User: A tryptophan sits in one of the loops of this target site, with an arginine in another loop and several oily strand residues between the two ends of the chain. The target is a Jacalin-type lectin domain-containing protein from Dipteronia, and the sequence may be one domain of it. I want to learn what makes a small protein a better partner for it.
The target: METVNIGLWGDDQNGDTWDFPPPSTDSSLKEIYIEYGEIVNLLRFTSIDNKTGATTTSGTFGGPGVKNATASIKVPTEYLISISGTTKPDTKSGHVVIESLTFNPSDNTKPPYGPYGPTPPTGSDFKVPIERGKVVGFFGRQIKGGHITAIGSHVIP
The starting binder, a 66-residue minibinder: MSREKALRFIIDVIADMAGVSADDLDLTEEDLEKALTENGAGTQDNPARIYIEKNGKEADFLVSIN

Folding the sequences together gives this model.
């Protein structure tokens, strides 16, 4: 069972890696919990097995932010097709950080989940403009207890 | 899902980012497979970097197949 991994966007050199692959061969991303402020601070993901209804929730990646939100994906009819966001250098840490994130759902009749971050962002844009495929997981880099420095997507074509 | 479907999907991503149709990209699944594996790349821990520029637009991203 093959997935395509798209990314990494952000800091490809520093921080600790994290990974939330699909927990089973037939699972859907159900929920994304995010904390943020001037940057993206924390991510936590929940998937559901489409056959059994069992849920799997990741640990937390990153650390606390001043704002929070939950993207509640309406499984089974809705799924994420891509992500977009911004990256910027953080001169204090010397890292690249994920400044903002948006999760783009298959249902284009409603607003996407996000953007989560400053309004407006000042960093460099990244966008994965795919109208086909299904995001089933994420991977990236972090400063543990701090913030998110890189992100990529696990996609089923 | 087959590896052929994954390769085709990546070609579609490249085309979309480069602002051309997949048919106009002139990149076969065989070409992409060679690029993904030839330099020891193509895993999540050692992804391949794709860089293609067409008409002033570019596709520049990391990719791998599990």
């Amino acid at each position: 069972m093959e997935t395509v991994n798209i990314g990494l966007w952000g800091d490809d050199q520093n921080g600790d890696t994290w990974d939330f692959p699909p927990p089973s061969t037939d699972s859907s991303l159900k929920e994304i919990y995010i904390e943020y402020g001037e940057i993206v601070n924390l991510l936590r993901f929940t998937s559901i097995d489409n056959k059994t209804g069992a849920t799997t929730t990741s640990g937390t990646f990153g650390g606390p932010g001043v704002k929070n939100a939950t993207a509640s994906i309406k499984v089974p009819t809705e799924y994420l097709i891509s992500i977009s966001g911004t990256t910027k250098p953080d001169t204090k840490s010397g890292h690249v950080v994920i400044e903002s994130l948006t999760f783009n759902p298959s249902d284009n009749t409603k607003p996407p989940y996000g953007p989560y971050g400053p309004t407006p962002p000042t960093g460099s844009d990244f966008k994965v403009p795919i109208e086909r495929g299904k995001v089933v997981g994420f991977f990236g880099r972090q400063i543990k207890g701090g913030h998110i420095t890189a992100i990529g997507s696990h996609v089923i074509p | 899902m087959s590896r052929e479907k994954a390769l085709r999907f990546i070609i579609d991503v490249i085309a979309d980012m480069a602002g051309v149709s997949a048919d106009d990209l002139d990149l076969t699944e065989e070409d992409l497979e060679k690029a993904l594996t030839e330099n020891g790349a193509g895993t999540q821990d050692n992804p391949a970097r794709i860089y293609i520029e067409k008409n002033g637009k570019e596709a520049d991203f990391l990719v791998s197949i599990n």
What does the starting interface look like?

Reply: First, a caution: every structure and every outcome here comes from a structure prediction model, not from a laboratory measurement. Whether any of these designs really binds is unknown.

In the starting model, two parts of the binder do most of the work. Helix 1 lays Phe9, Ile10, Val13 and Met17 against the target, including its Val4, Ile6, Trp9 and Ile130, while the binder's Asp12 forms a salt bridge with the target's Arg132. The binder's strand 2 runs beside a target strand, with backbone hydrogen bonds to Thr3, Asn5 and Gly7. Each mutation is tried on the best design so far, the incumbent.

User: Start in strand 2, then. What happens with S64T, which keeps the hydroxyl and adds a methyl group?

Reply: S64T ranks worse, so the incumbent stays. Ser64 bonds to the target's Asn5 through both its backbone and its side chain. Thr64 keeps the backbone bond but swaps the side-chain bond for simple packing. Losing that polar contact probably hurts, though Met17 and Gln44 of the binder also lose contacts, with the target's Pro129 and Asp19.

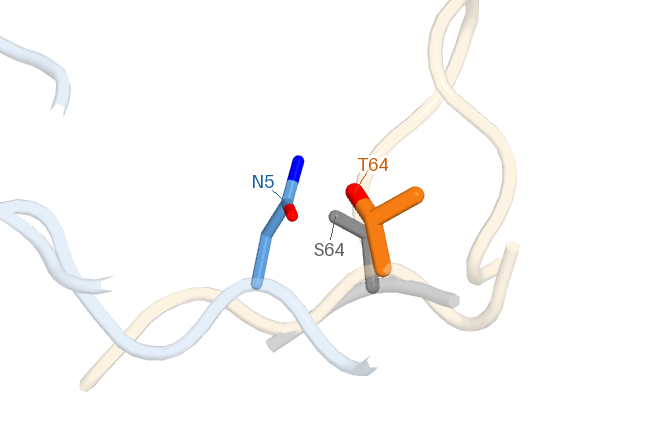
Close-up of S64T beside the target's Asn5, with the old side chain in gray, the new one in orange and the target in blue. Dashes in these pictures mark polar contacts in a single prediction; the text goes by what most predictions agree on, which may be fewer bonds.

User: Two residues earlier in the same strand, L62I keeps the side chain oily but changes its branching. How does it do?

Reply: This design also ranks worse, and the incumbent is unchanged. Leu62 packs on the target's Gly7 and Leu8 and forms a backbone bond with Gly7. Ile62 keeps the backbone bond and loses the packing. It is tempting to blame that loss, but one variant can't establish it.

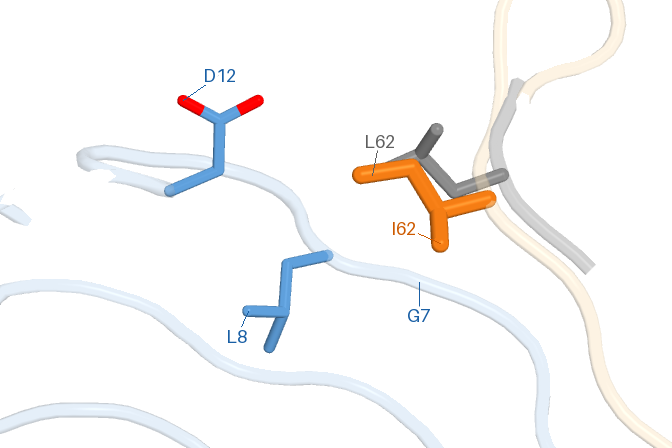
Close-up of L62I, with the target's Gly7, Leu8 and Asp12.

User: Now helix 1. F9N replaces a large aromatic ring with a small polar amide. What is the result?

Reply: F9N ranks far worse, and the incumbent stands. Phe9 reaches the target's Val4, Ile6, Ile130, Arg132, Val155 and Pro157, a mostly oily pocket. With Asn9, the model can no longer place the residue with confidence, so there are no new contacts to read. The likely reason is that a small polar group cannot replace the ring's greasy surface.

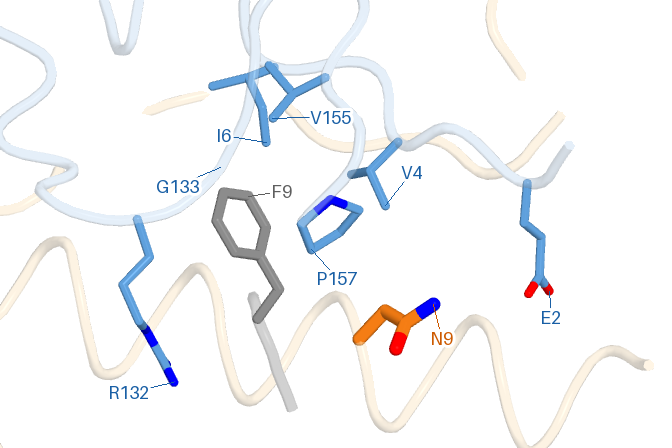
Close-up of F9N, with the target's Glu2, Val4, Ile6, Arg132, Gly133, Val155 and Pro157.

User: What about Q44N, in a binder loop? It keeps the amide and shortens the side chain by one carbon.

Reply: It ranks worse, leaving the incumbent in place. Gln44 hydrogen-bonds to the target's Asp19, whereas Asn44 loses that bond and only grazes the target's Asn5. The shorter side chain probably lacks the reach. Met17 also lets go of the target's Trp9, which may contribute.

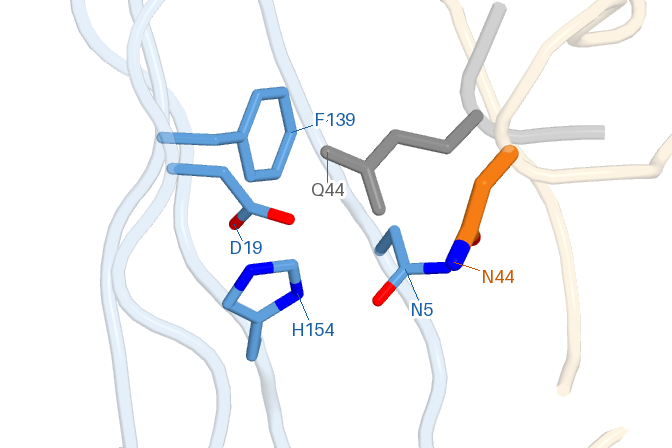
Close-up of Q44N, with the target's Asn5, Asp19, Phe139 and His154.

User: Back to position 62. Suppose the leucine becomes a bulky aromatic instead, with L62F?

Reply: L62F ranks level with the incumbent, which is kept. Phe62 holds the backbone bond to the target's Gly7 but, like Ile62, loses the packing on Gly7 and Leu8. The same loss goes with a worse result for one mutation and no real change for the other, so those contacts alone don't explain the difference.

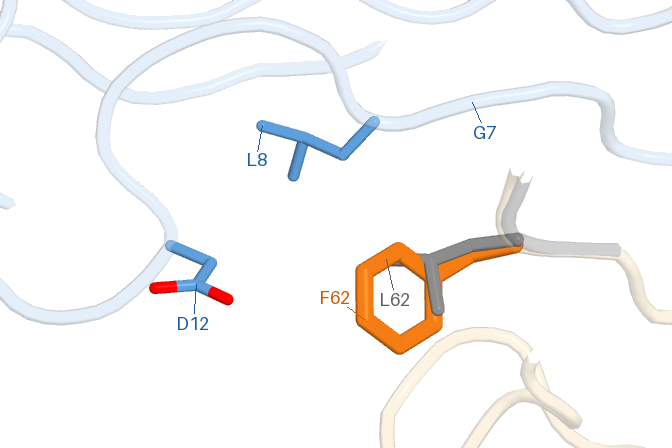
Close-up of L62F, with the target's Gly7, Leu8 and Asp12.

User: Near the start of helix 1, K5M trades a positive charge for an oily side chain. Does that matter?

Reply: Hardly: the design ranks about the same, and the incumbent remains. Lys5 only brushes the target's Pro157, and so does Met5. With so little contact either way, the charge probably has little to act on here.

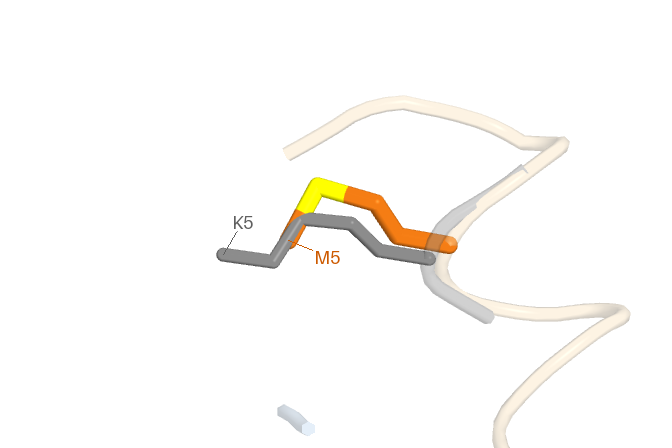
Close-up of K5M, with no target residue near enough to be drawn.

User: R8E, also in helix 1, reverses a charge completely. What does the model make of it?

Reply: R8E ranks better and becomes the new incumbent. Arg8 has no steady contact with the target, and Glu8 makes only a glancing one, with the target's Arg132. A plausible reason is charge: a negative side chain suits the neighbourhood of that arginine better than a positive one. The contact is too faint to count as a firm salt bridge.

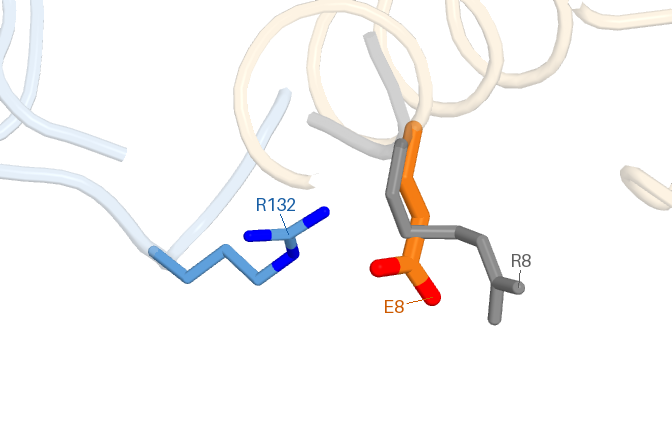
Close-up of R8E near the target's Arg132.

User: With Glu8 carried forward, try position 44 again. Q44L gives up the amide for an oily side chain of similar size. What follows?

Reply: The ranking barely moves, so the incumbent stays. Gln44 bonds to the target's Asp19 and packs on Phe139. Leu44 loses the bond but packs on Asn5, Phe139 and His154. The added oily packing may make up for the lost polar contact, something the shorter Asn44 did not manage.

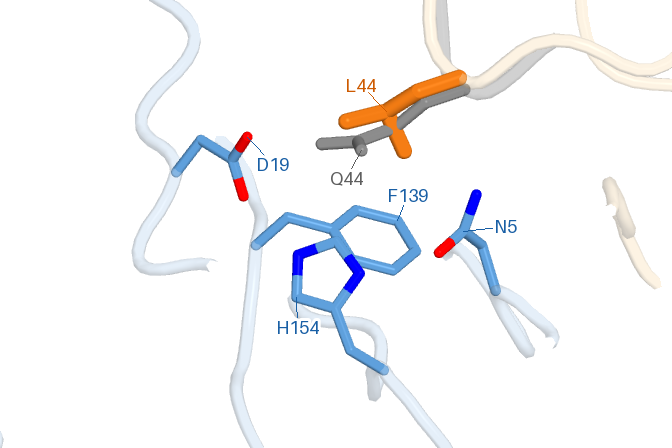
Close-up of Q44L, with the target's Asn5, Asp19, Phe139 and His154.

User: At the very end of the binder, in strand 2, N66S swaps an amide for a small hydroxyl. Where does that land?

Reply: N66S ranks better and is carried forward alongside Glu8. Asn66 has a backbone bond with the target's Thr3 and side-chain bonds to Thr3 and Asn5. Ser66 keeps the backbone bond and the side-chain bond to Asn5, but drops the one to Thr3. Counting bonds would not predict a gain, and the contacts don't explain it.

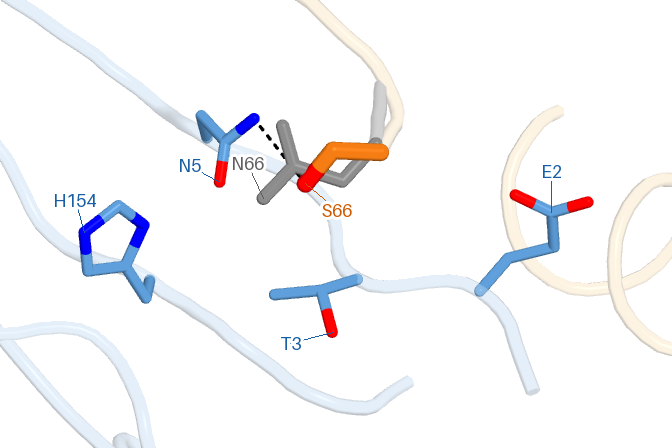
Close-up of N66S, with the target's Glu2, Thr3, Asn5 and His154.

User: Return to position 9 with a gentler change. F9Y keeps the ring and adds a hydroxyl. What now?

Reply: F9Y ranks better, so the incumbent now carries Glu8, Ser66 and Tyr9. The new ring still packs on the target's Val4, Ile130, Arg132, Val155 and Pro157, although it loses touch with Ile6 and Gly133. Keeping the aromatic surface probably lets the site accept this change. What the hydroxyl adds is less clear, since no steady hydrogen bond appears.

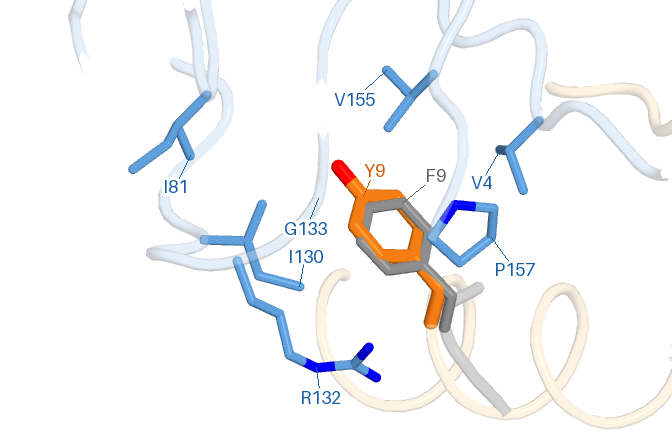
Close-up of F9Y, with the target's Val4, Ile81, Ile130, Arg132, Gly133, Val155 and Pro157.

User: S2A, in the loop before helix 1, removes a hydroxyl. Is there any effect?

Reply: There is no real change in rank, and the incumbent is kept. Ser2 merely skims the target's Glu2, while Ala2 packs against it. That is a small contact at the margin, and it brings no clear predicted benefit.

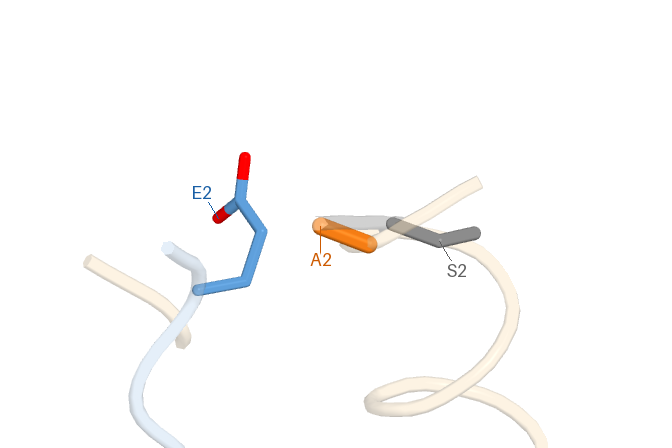
Close-up of S2A beside the target's Glu2.

User: Now that the incumbent has Tyr9 and Ser66, does Q44L fare any differently?

Reply: No, it again ranks about even, and Gln44 stays. Leu44 gives up the bond to the target's Asp19, keeps its packing on Asn5 and Phe139, and adds His154. Tyr9 also gains a side-chain bond to the backbone of the target's Arg132, without a visible improvement in rank. The same trade between polar and oily contact seems to hold in both backgrounds.

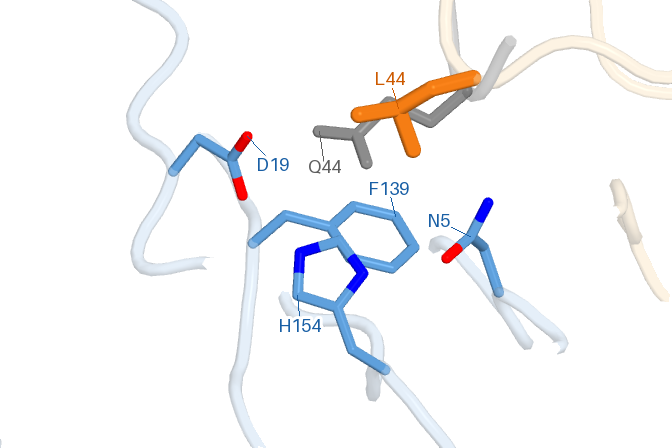
Close-up of Q44L in the newer incumbent, with the target's Asn5, Asp19, Phe139 and His154.

User: Next door in that loop, T43I introduces a larger oily side chain. Does the interface profit?

Reply: Not noticeably: T43I ranks on a par with the incumbent, which stays. Thr43 has no steady contact, whereas Ile43 packs on the target's Asn5 and Phe139. Meanwhile its neighbour Gln44 loses both Asp19 and Phe139 and moves onto Thr17. The new packing probably comes at the neighbour's expense.

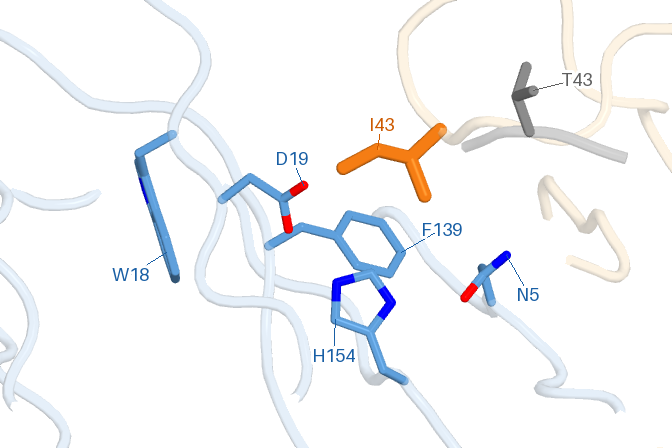
Close-up of T43I, the old binder laid onto the new pose, with the target's Asn5, Trp18, Asp19, Phe139 and His154.

User: F61M, in strand 2, replaces an aromatic ring with a flexible oily chain. What is the verdict?

Reply: It ranks about equal, so Phe61 is retained. Both Phe61 and Met61 pack on the target's Ile6 and Trp9. Apparently an oily side chain of good size is enough here, and the ring itself isn't essential. Small shifts nearby, at Tyr9, Leu62 and Val13, don't change the picture.

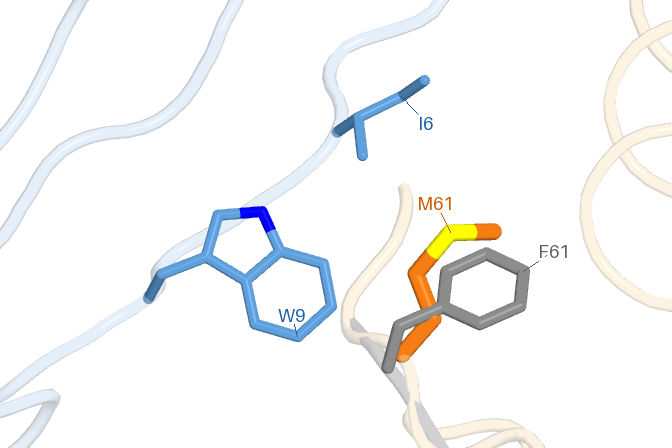
Close-up of F61M, with the target's Ile6 and Trp9.

User: What if the last residue becomes a proline, with S66P?

Reply: S66P ranks far worse, and the incumbent keeps Ser66. The serine's backbone bond to the target's Thr3 and its side-chain bond to Asn5 both vanish, leaving Pro66 only packing on those two residues. Proline has no backbone N–H and no polar side chain, which probably makes it a poor fit for this strand pairing. Arg3 also loses the target's Glu2, while Tyr9 gains contacts that don't rescue the design.

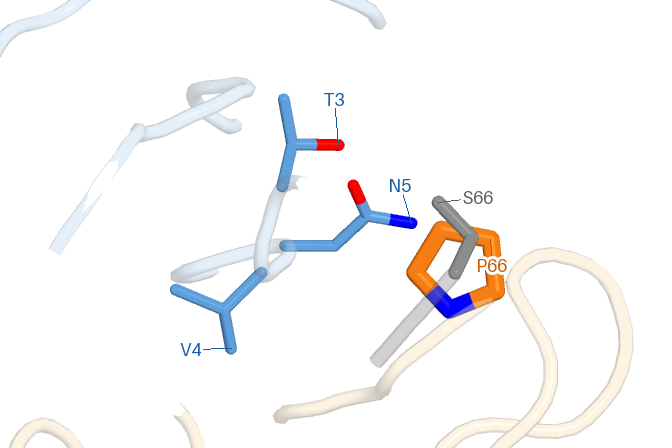
Close-up of S66P, with the target's Thr3, Val4 and Asn5.

User: R3Q, at the start of helix 1, removes a positive charge but keeps a polar side chain. How much does that cost?

Reply: Very little: the design ranks about the same, and Arg3 stays. Arg3 packs on the target's Glu2 and forms a salt bridge with it. Gln3 loses the salt bridge but still packs there. The remaining contact may be enough, so this charge pair doesn't look decisive in the model.

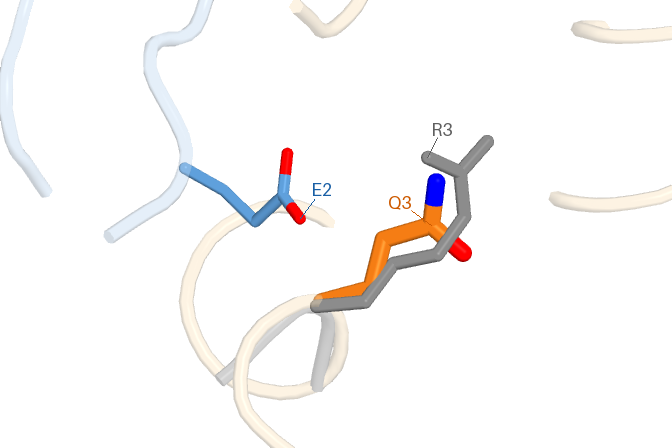
Close-up of R3Q beside the target's Glu2.

User: V13I adds a single carbon in the middle of helix 1. Does the extra bulk help?

Reply: It leaves the rank essentially where it was, and Val13 is kept. Val13 packs on the target's Ile6 and Ile130. Ile13 holds on to Ile130 but exchanges Ile6 for Val128. One oily contact replaces another, which fits the flat result.

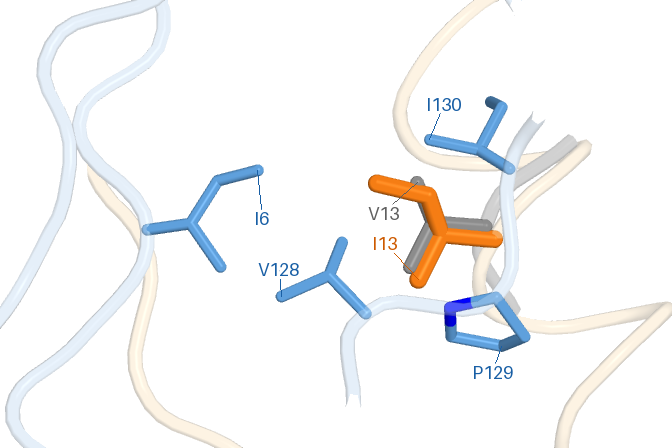
Close-up of V13I, with the target's Ile6, Val128, Pro129 and Ile130.

User: And E29I, over in helix 2?

Reply: E29I makes no clear difference, and the incumbent keeps Glu29. Neither side chain has a steady contact with the target, so an unchanged prediction is unsurprising.

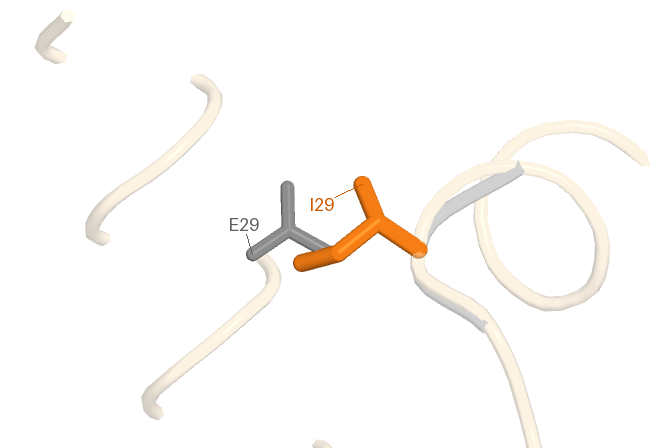
Close-up of E29I, with no target residue near enough to be drawn.

User: So which design finishes on top, and how far has it come?

Reply: The best is the incumbent carrying R8E, N66S and F9Y. It ranks far better than the starting design, and its interface is modelled with confidence.
The final binder: MSREKALEYIIDVIADMAGVSADDLDLTEEDLEKALTENGAGTQDNPARIYIEKNGKEADFLVSIS

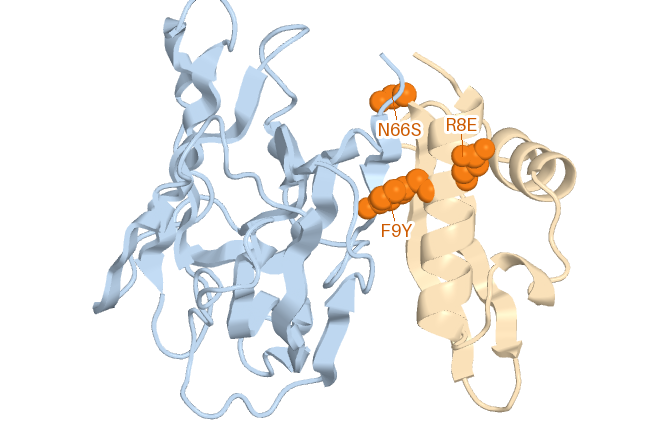
The whole final complex, with the target in pale blue, the binder in pale orange and the side chains that differ from the start shown as orange spheres.

User: What, then, does this target want from a binder?

Reply: The predictions favor an aromatic side chain at position 9, set among the target's Val4, Ile130, Arg132, Val155 and Pro157. Tyrosine ranks above phenylalanine, and asparagine does badly. Nearby, position 8 favors glutamate over arginine, plausibly because the target's Arg132 is close. Asp12 pairs with that same arginine throughout, but no mutation tests it.

Along strand 2, the predictions favor keeping the backbone pairing with the target's Thr3, Asn5 and Gly7. Position 66 prefers serine to asparagine, and proline is the one to avoid. Position 64 prefers serine to threonine, perhaps for its side-chain bond to Asn5. At position 62, leucine and phenylalanine rank alike while isoleucine falls behind, for reasons the contacts leave open. Position 61 needs a sizeable oily group against Ile6 and Trp9, and either phenylalanine or methionine serves.

Position 44 needs reach: glutamine bonds to Asp19, leucine packs on Phe139 and its neighbours, and the shorter asparagine ranks worse. Position 13 accepts valine or isoleucine, and position 3 accepts arginine or glutamine.

The changes tried at positions 2, 5, 29 and 43 barely alter the ranking, even where they add a contact. So a new contact is not a gain in itself, especially if a neighbour loses its own. The safer course is to protect the ring at position 9 and the strand pairing first, then adjust charge near Arg132.